The target is a bacterial methylmalonyl-CoA mutase family protein.

Target sequence: MKKYKKILLAKMGLDCHDTGIVTMAQLLRDAGFEVIYLGLHNTPEKVLRIAQDEDVSVIGISFLSGQHLVQMKKLMDLINQSQDKFIVLAGGVIPKEDIPKLLNLGVARVFGPGTMSSEIAGFIQGTL

Starting nanobody, numbered sequentially along the chain: EVQLVESGGGLVQAGGSLRLSCVASGITRLSKLLAWYRQPPGNERDWVATIFRSEIEYADSVKGRFTVSRDNAKNTLYLQMNSLEPEDTATYYCWDFVRHIWGQGTLVTVSS

Here is the predicted structure of the unmutated complex.
């Protein structure tokens, strides 16, 4: 394990529901991660800038409102251009047929609604 | 210096089989999160499969025909490809999500 995994969590686009991701942020902190939650309505550019400034290892983006492909493509294009090394995760309500499309963009794992924090923490810890 | 090197590609007739290897050098242990991608000629890269520890997810187009495995003692990730179709023609790459490294690729050509 990288001794301290710093994780950025955010919602992008017009999604305004964040109760689940706020709870997830706290549960991951309780599991020993340093977690930065950026809140709502982040642009891909802001997510990348903060991820760089904070030197995070993992970026997790939660979607509920259906903008996941457009927003994630923008983010992944920016990451690829920057040569940064992040593990990017997606979560929330994502149609099954869109999961392969996110994986094609370079997203490492897609977590469905209701995924337990222990599963996400175990996945992140296992990337060591 | 860490490197991934794929091998095992070649020309095979439809219905045939190939086993691809991805050997990691310069490390003592394979990353737990690895993937196979492929790039068909003239097209964008497609996700094929991801392995996390012992959990493996496959693209729908290869389920039932392709199998991923690893041999940690040899620092090697495998892709067993059975019942190959012309649509499987591509350069196959292994990807290490943790170390952010690609292999150089191995070409698979499936002829009718």
């Amino acid at each position: 394990m990288k001794k301290y995994k710093k994780i950025l969590l955010a919602k992008m686009g017009l999604d305004c529901h964040d109760t689940g991701i706020v709870t997830m942020a706290q549960l991951l902190r309780d599991a020993g991660f340093e977690v930065i939650y950026l809140g709502l309505h982040n642009t891909p550019e802001k997510v990348l800038r903060i991820a760089q400034d904070e030197d995070v290892s993992v970026i997790g983006i939660s979607f509920l409102s259906g903008q996941h492909l457009v927003q994630m493509k923008k983010l992944m294009d920016l990451i690829n251009q920057s040569q940064d090394k992040f593990i990017v995760l997606a979560g929330g309500v994502i149609p099954k047929e869109d999961i392969p499309k996110l994986l094609n963009l370079g997203v490492a794992r897609v977590f469905g609604p209701g995924t337990m924090s222990s599963e996400i923490a175990g996945f992140i810890q296992g990337t060591l | 210096e860490v490197q991934l090197v794929e091998s095992g590609g070649g020309l095979v007739q439809a219905g045939g089989s190939l086993r691809l290897s991805c050997v990691a050098s310069g490390i003592t242990r394979l990353s737990k999160l690895l993937a196979w991608y492929r790039q068909p000629p003239g097209n964008e890269r497609d996700w094929v499969a991801t392995i996390f520890r012992s959990e493996i997810e496959y693209a729908d187009s290869v389920k039932g025909r392709f199998t991923v495995s690893r041999d940690n003692a040899k620092n090697t990730l495998y892709l067993q490809m059975n019942s190959l179709e012309p649509e499987d023609t591509a350069t196959y790459y292994c990807w290490d999500f943790v170390r952010h490294i690609w292999g150089q690729g191995t070409l698979v050509t499936v002829s009718s």

Every structure and outcome here is a computed prediction, and none was measured in a lab.

## Trial 1: L33V/F97V

The binder edits L33V/F97V were predicted to be very harmful. L33, in CDR1, had rested against the target's helical F123, and F97, in CDR3, against its loop residue A108. Valine may have been too short to reach these nonpolar partners, but the variant had no reliable placement to inspect.

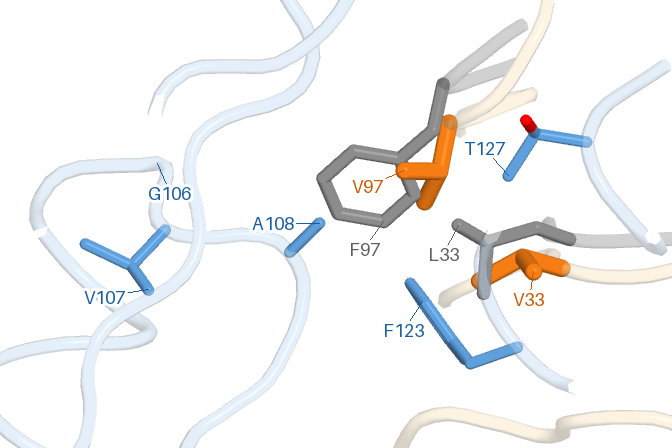
L33V/F97V near target A108 and F123, with old side chains gray, new ones orange and target residues blue. In every panel, a dashed line is a polar contact in that particular model; the discussion ignores those that don't recur across predictions.

## Trial 2: F52H/F97P

With F52H/F97P, predicted affinity was far lower. The binder's F52, in CDR2, had covered target F123 and G126. Histidine is more polar and proline constrains the backbone, but without a dependable model of the complex, neither could be singled out.

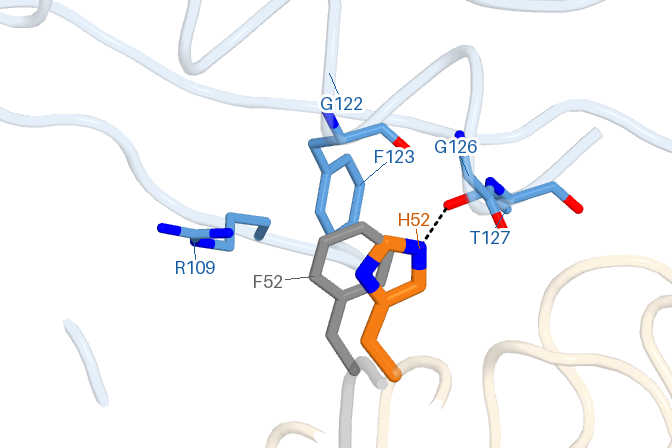
F52H near target F123 and G126.

## Trial 3: L33W/F52D

L33W/F52D was expected to be a much weaker binder, and no convincing arrangement emerged. Both original side chains had touched target F123. Tryptophan may have crowded that patch, or aspartate may have paid a price for burying its charge.

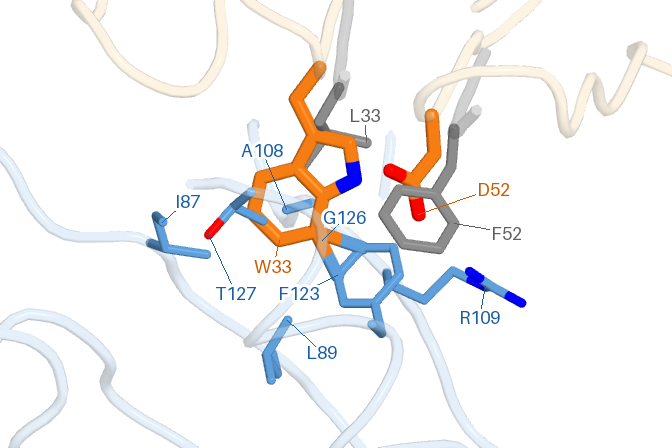
L33W/F52D near target F123, G126 and T127.

## Trial 4: F52Y

F52Y was predicted to be beneficial and became the best design so far. Tyrosine kept the packing on target F123 and G126, reached T127, and hydrogen-bonded to the backbone of G122 and F123. The added hydroxyl probably helped by anchoring the ring to this helix. The binder's L33 also gained contact with target T127, while its K32 and V98 lost packing on the helix.

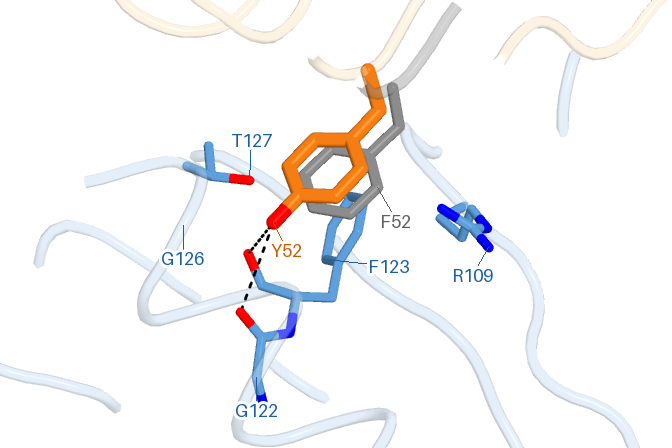
F52Y near target G122, F123, G126 and T127.

## Trial 5: L33K/R53K/H100F

The predicted effect of L33K/R53K/H100F was strongly negative, leaving the binding geometry uncertain. Lysine put a charge where the binder's L33 had met target F123 and T127, while R53K altered a contact with target G126. In CDR3, phenylalanine could not reproduce H100's side-chain hydrogen bond to the target's F86 backbone. Any of these might have mattered.

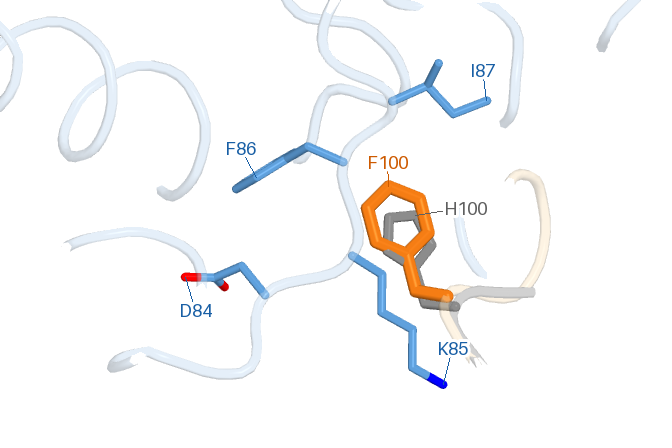
H100F, laid onto the earlier design's pose, near target K85 and F86.

## Trial 6: L33T/Y52E/V98I

L33T/Y52E/V98I was predicted to be highly deleterious and yielded no trustworthy complex. The binder's V98 had only grazed the target. The likelier causes were shortening L33 and swapping Y52 for a charged side chain, both beside target F123.

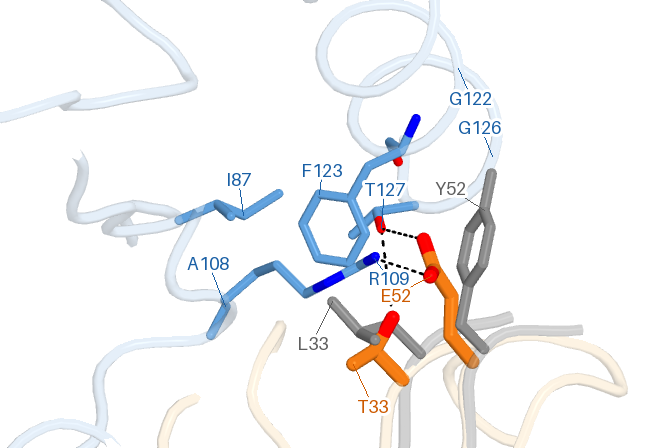
L33T/Y52E near target G122, F123 and T127.

## Trial 7: F97L

F97L alone gave much lower predicted affinity, with no settled binding position. Leucine is hydrophobic too, so greasiness was apparently not enough against target A108. A flat ring may fit there better, or may support the shape of CDR3.

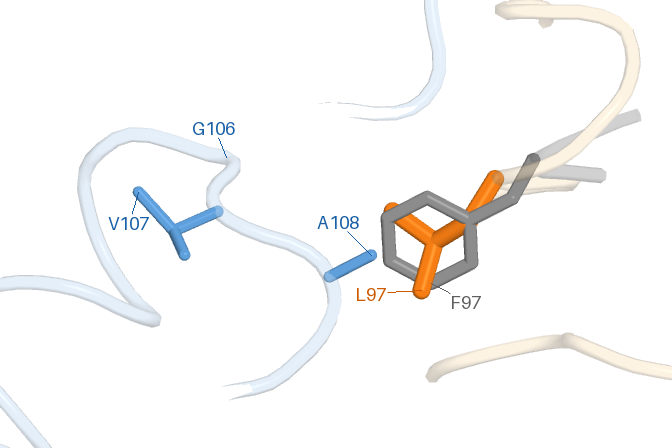
F97L near target G106, V107 and A108.

## Trial 8: H100Y

H100Y was predicted to be very harmful. Yet tyrosine, like histidine, lay against target K85 and F86 and hydrogen-bonded to the F86 backbone. The contacts did not explain the drop.

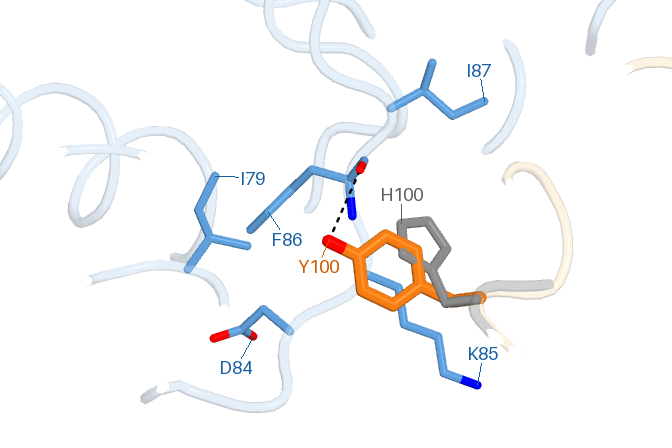
H100Y near target K85 and F86.

## Trial 9: V98T/H100Y

V98T/H100Y was expected to be a far weaker binder and could not be placed with confidence. Threonine added polarity where valine had only brushed target Y4, I87 and T127. Since H100Y had already fared badly alone, this said little about V98T.

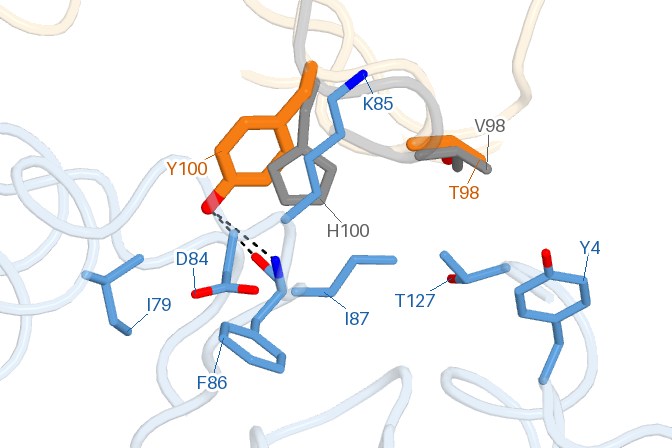
V98T/H100Y near target K85, F86 and I87.

## Trial 10: Y52R/E57D/F97W

For Y52R/E57D/F97W, the predicted effect was sharply negative, and the interface was unresolved. The binder's E57, in CDR2, had made no consistent contact. More plausible causes were arginine's charge beside target F123 and tryptophan's bulk beside target A108.

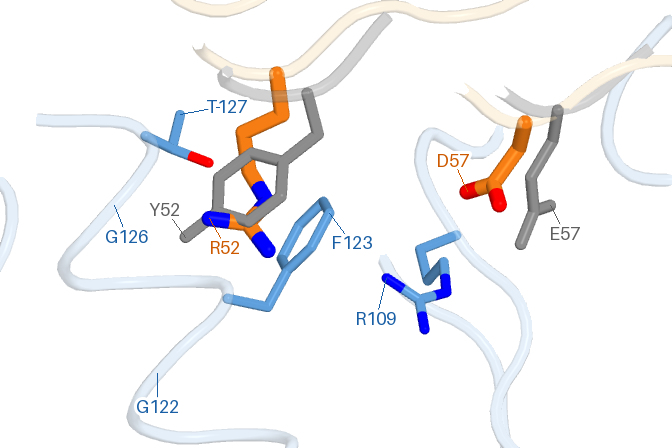
Y52R/E57D near target R109, F123 and G126.

## Trial 11: Y52V/V98T

Y52V/V98T was predicted to be helpful, and both edits were carried forward. Valine gave up tyrosine's hydrogen bonds but still packed on target F123, G126 and T127, while threonine stayed marginal. The binder's K32 and R53 gained hydrogen bonds to the backbone of target L128 and Q125, respectively. Its L33 reached target I87, though H100 lost packing on target F86. A smaller residue at 52 may have let its neighbors settle closer.

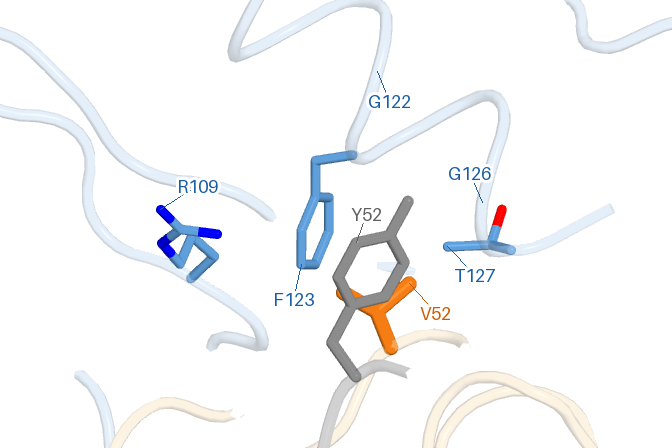
Y52V near target F123, G126 and T127.

## Trial 12: V52L/F97H

V52L/F97H was predicted to be about neutral and was not kept. Leucine touched the same helix residues as valine, and histidine preserved the contact with target A108, consistent with a compact ring suiting that spot. The binder's R53 moved a hydrogen bond from target Q125 to G126, and its E57 lost packing and a salt bridge with target R109.

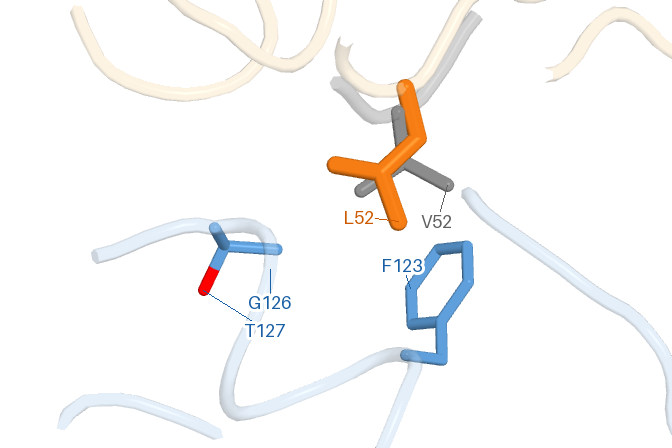
V52L near target F123, G126 and T127.

## Trial 13: V52N/E55Q

Predicted affinity was higher with V52N/E55Q, which became the best design so far. Asparagine packed on target F123 and G126 and hydrogen-bonded to the backbone of F123 and T127. The binder's R53 also shifted a hydrogen bond from target Q125 to G126. Position 55 had no persistent contact before or after, so the small amide's fit at the helix end seemed the likelier contributor, though it was not tested alone.

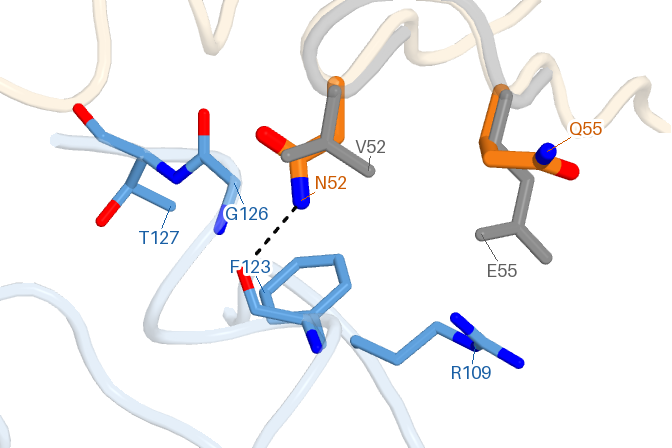
V52N/E55Q near target R109, F123, G126 and T127.

## Trial 14: L33S/R53A

L33S/R53A was predicted to be strongly deleterious. Serine kept leucine's contact with target T127 but lost I87 and F123. Alanine still touched target G126 and bonded to it through the backbone, but gave up arginine's side-chain hydrogen bonds to G126 and L128. Extra packing by the binder's K32 apparently could not offset these losses.

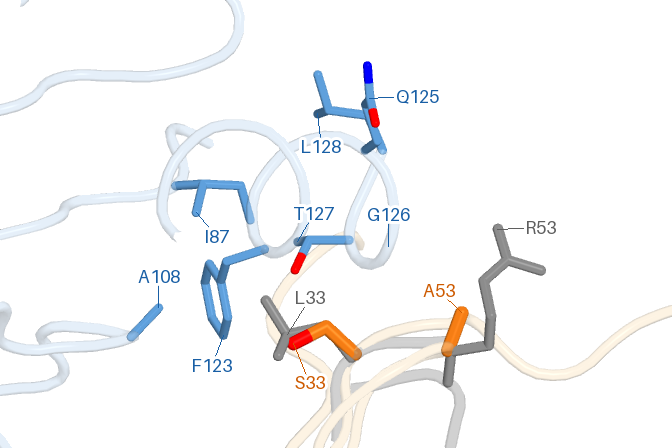
L33S/R53A near target I87, F123, G126 and L128.

## Trial 15: F97Y/H100F

F97Y/H100F was expected to be a much weaker binder. Tyrosine still met target A108. Phenylalanine extended the packing from target K85 to I79 and F86, but lost histidine's hydrogen bonds to the D84 and F86 backbone. That loop may need a polar partner, although the added hydroxyl at binder position 97 could also have hurt.

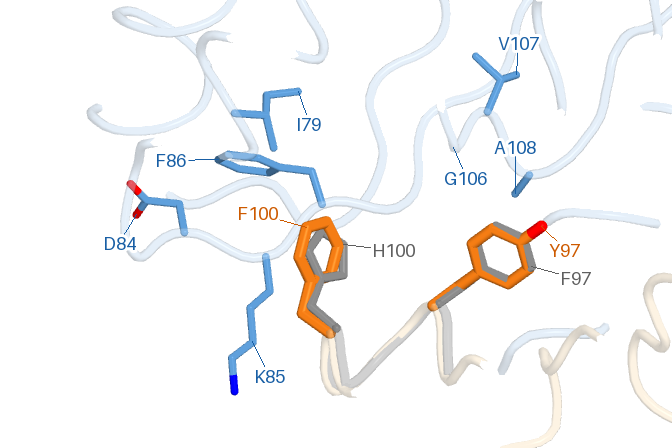
F97Y/H100F near target D84, K85, F86 and A108.

## Trial 16: R53T/E57F/H100Y

The predicted effect of R53T/E57F/H100Y was positive, and all three edits were kept. Threonine lost arginine's bond to target L128 but held G126 through both side-chain and backbone hydrogen bonds. Where glutamate had only skimmed target R109, phenylalanine packed on R109 and F123. Tyrosine lost the bond to target D84, kept the one to F86, and packed on I79, K85 and F86.

Meanwhile, the binder's N52 lost its packing on target F123. H100Y had been predicted to be harmful in an earlier design, so it may have depended on its new surroundings, or the other edits may have outweighed it.

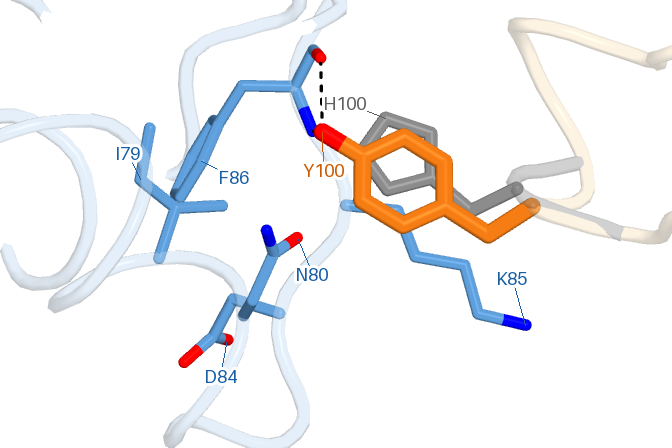
H100Y near target I79, K85 and F86.

## Trial 17: K32R/N52V/Y100G

With K32R/N52V/Y100G, predicted affinity was far lower. Arginine kept the hydrogen bond to target L128 but lost lysine's packing on T127 and L128. Valine offered packing without asparagine's hydrogen bonds, and glycine left target I79, K85 and F86 almost untouched. The binder's L33 and T53 also lost contacts. Since valine had been tolerated at 52 before, removing the ring at 100 was a plausible main cause.

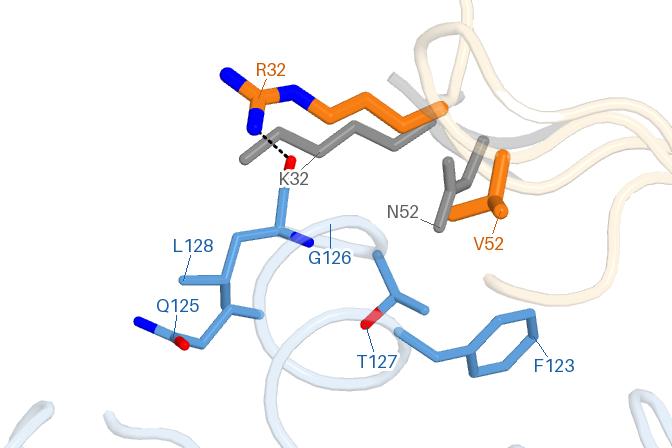
K32R/N52V near target F123, G126, T127 and L128.

## What this target wants

The best design overall came from trial 16. It carried F52N/R53T/E55Q/E57F/V98T/H100Y, had a confidently modelled interface, and was expected to be a much stronger binder than the starting nanobody.

Final sequence: EVQLVESGGGLVQAGGSLRLSCVASGITRLSKLLAWYRQPPGNERDWVATINTSQIFYADSVKGRFTVSRDNAKNTLYLQMNSLEPEDTATYYCWDFTRYIWGQGTLVTVSS

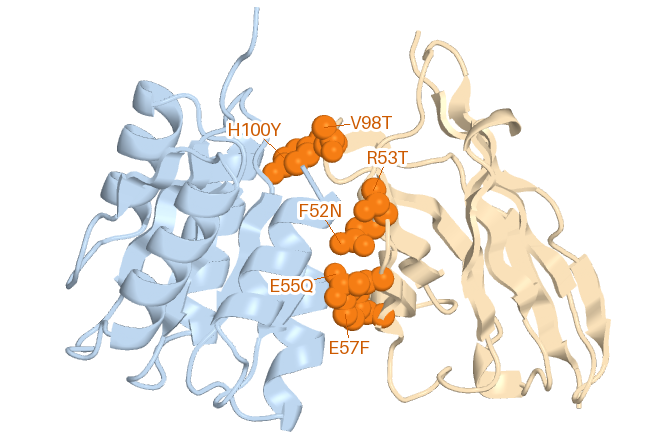
The whole final complex, with the target pale blue, the binder pale orange and side chains that differ from the start as orange spheres.

Around the target's last helix, the predictions favor hydrophobic packing ringed by hydrogen bonds. Leucine at binder position 33 covered target I87, F123 and T127, and an aromatic at 57 spanned target R109 and F123. Position 52 accepted several uncharged side chains, with asparagine in the best design. The binder's T53 and K32 bonded to the backbone of target G126 and L128.

In CDR3, the predictions favor phenylalanine at 97 against target A108, with histidine a possible alternative. At 100 they favor a ring that can hydrogen-bond to the target's F86 backbone: histidine or, depending on context, tyrosine. The framework residues Y37, D46 and W47 held target L103 and N104 and were never varied.

The predictions argue against replacing the binder's L33, putting a charge at 52, using non-aromatic or larger residues at 97, or removing hydrogen bonding at 100. Most of this evidence came from combined edits, so the case against any one of them remains tentative.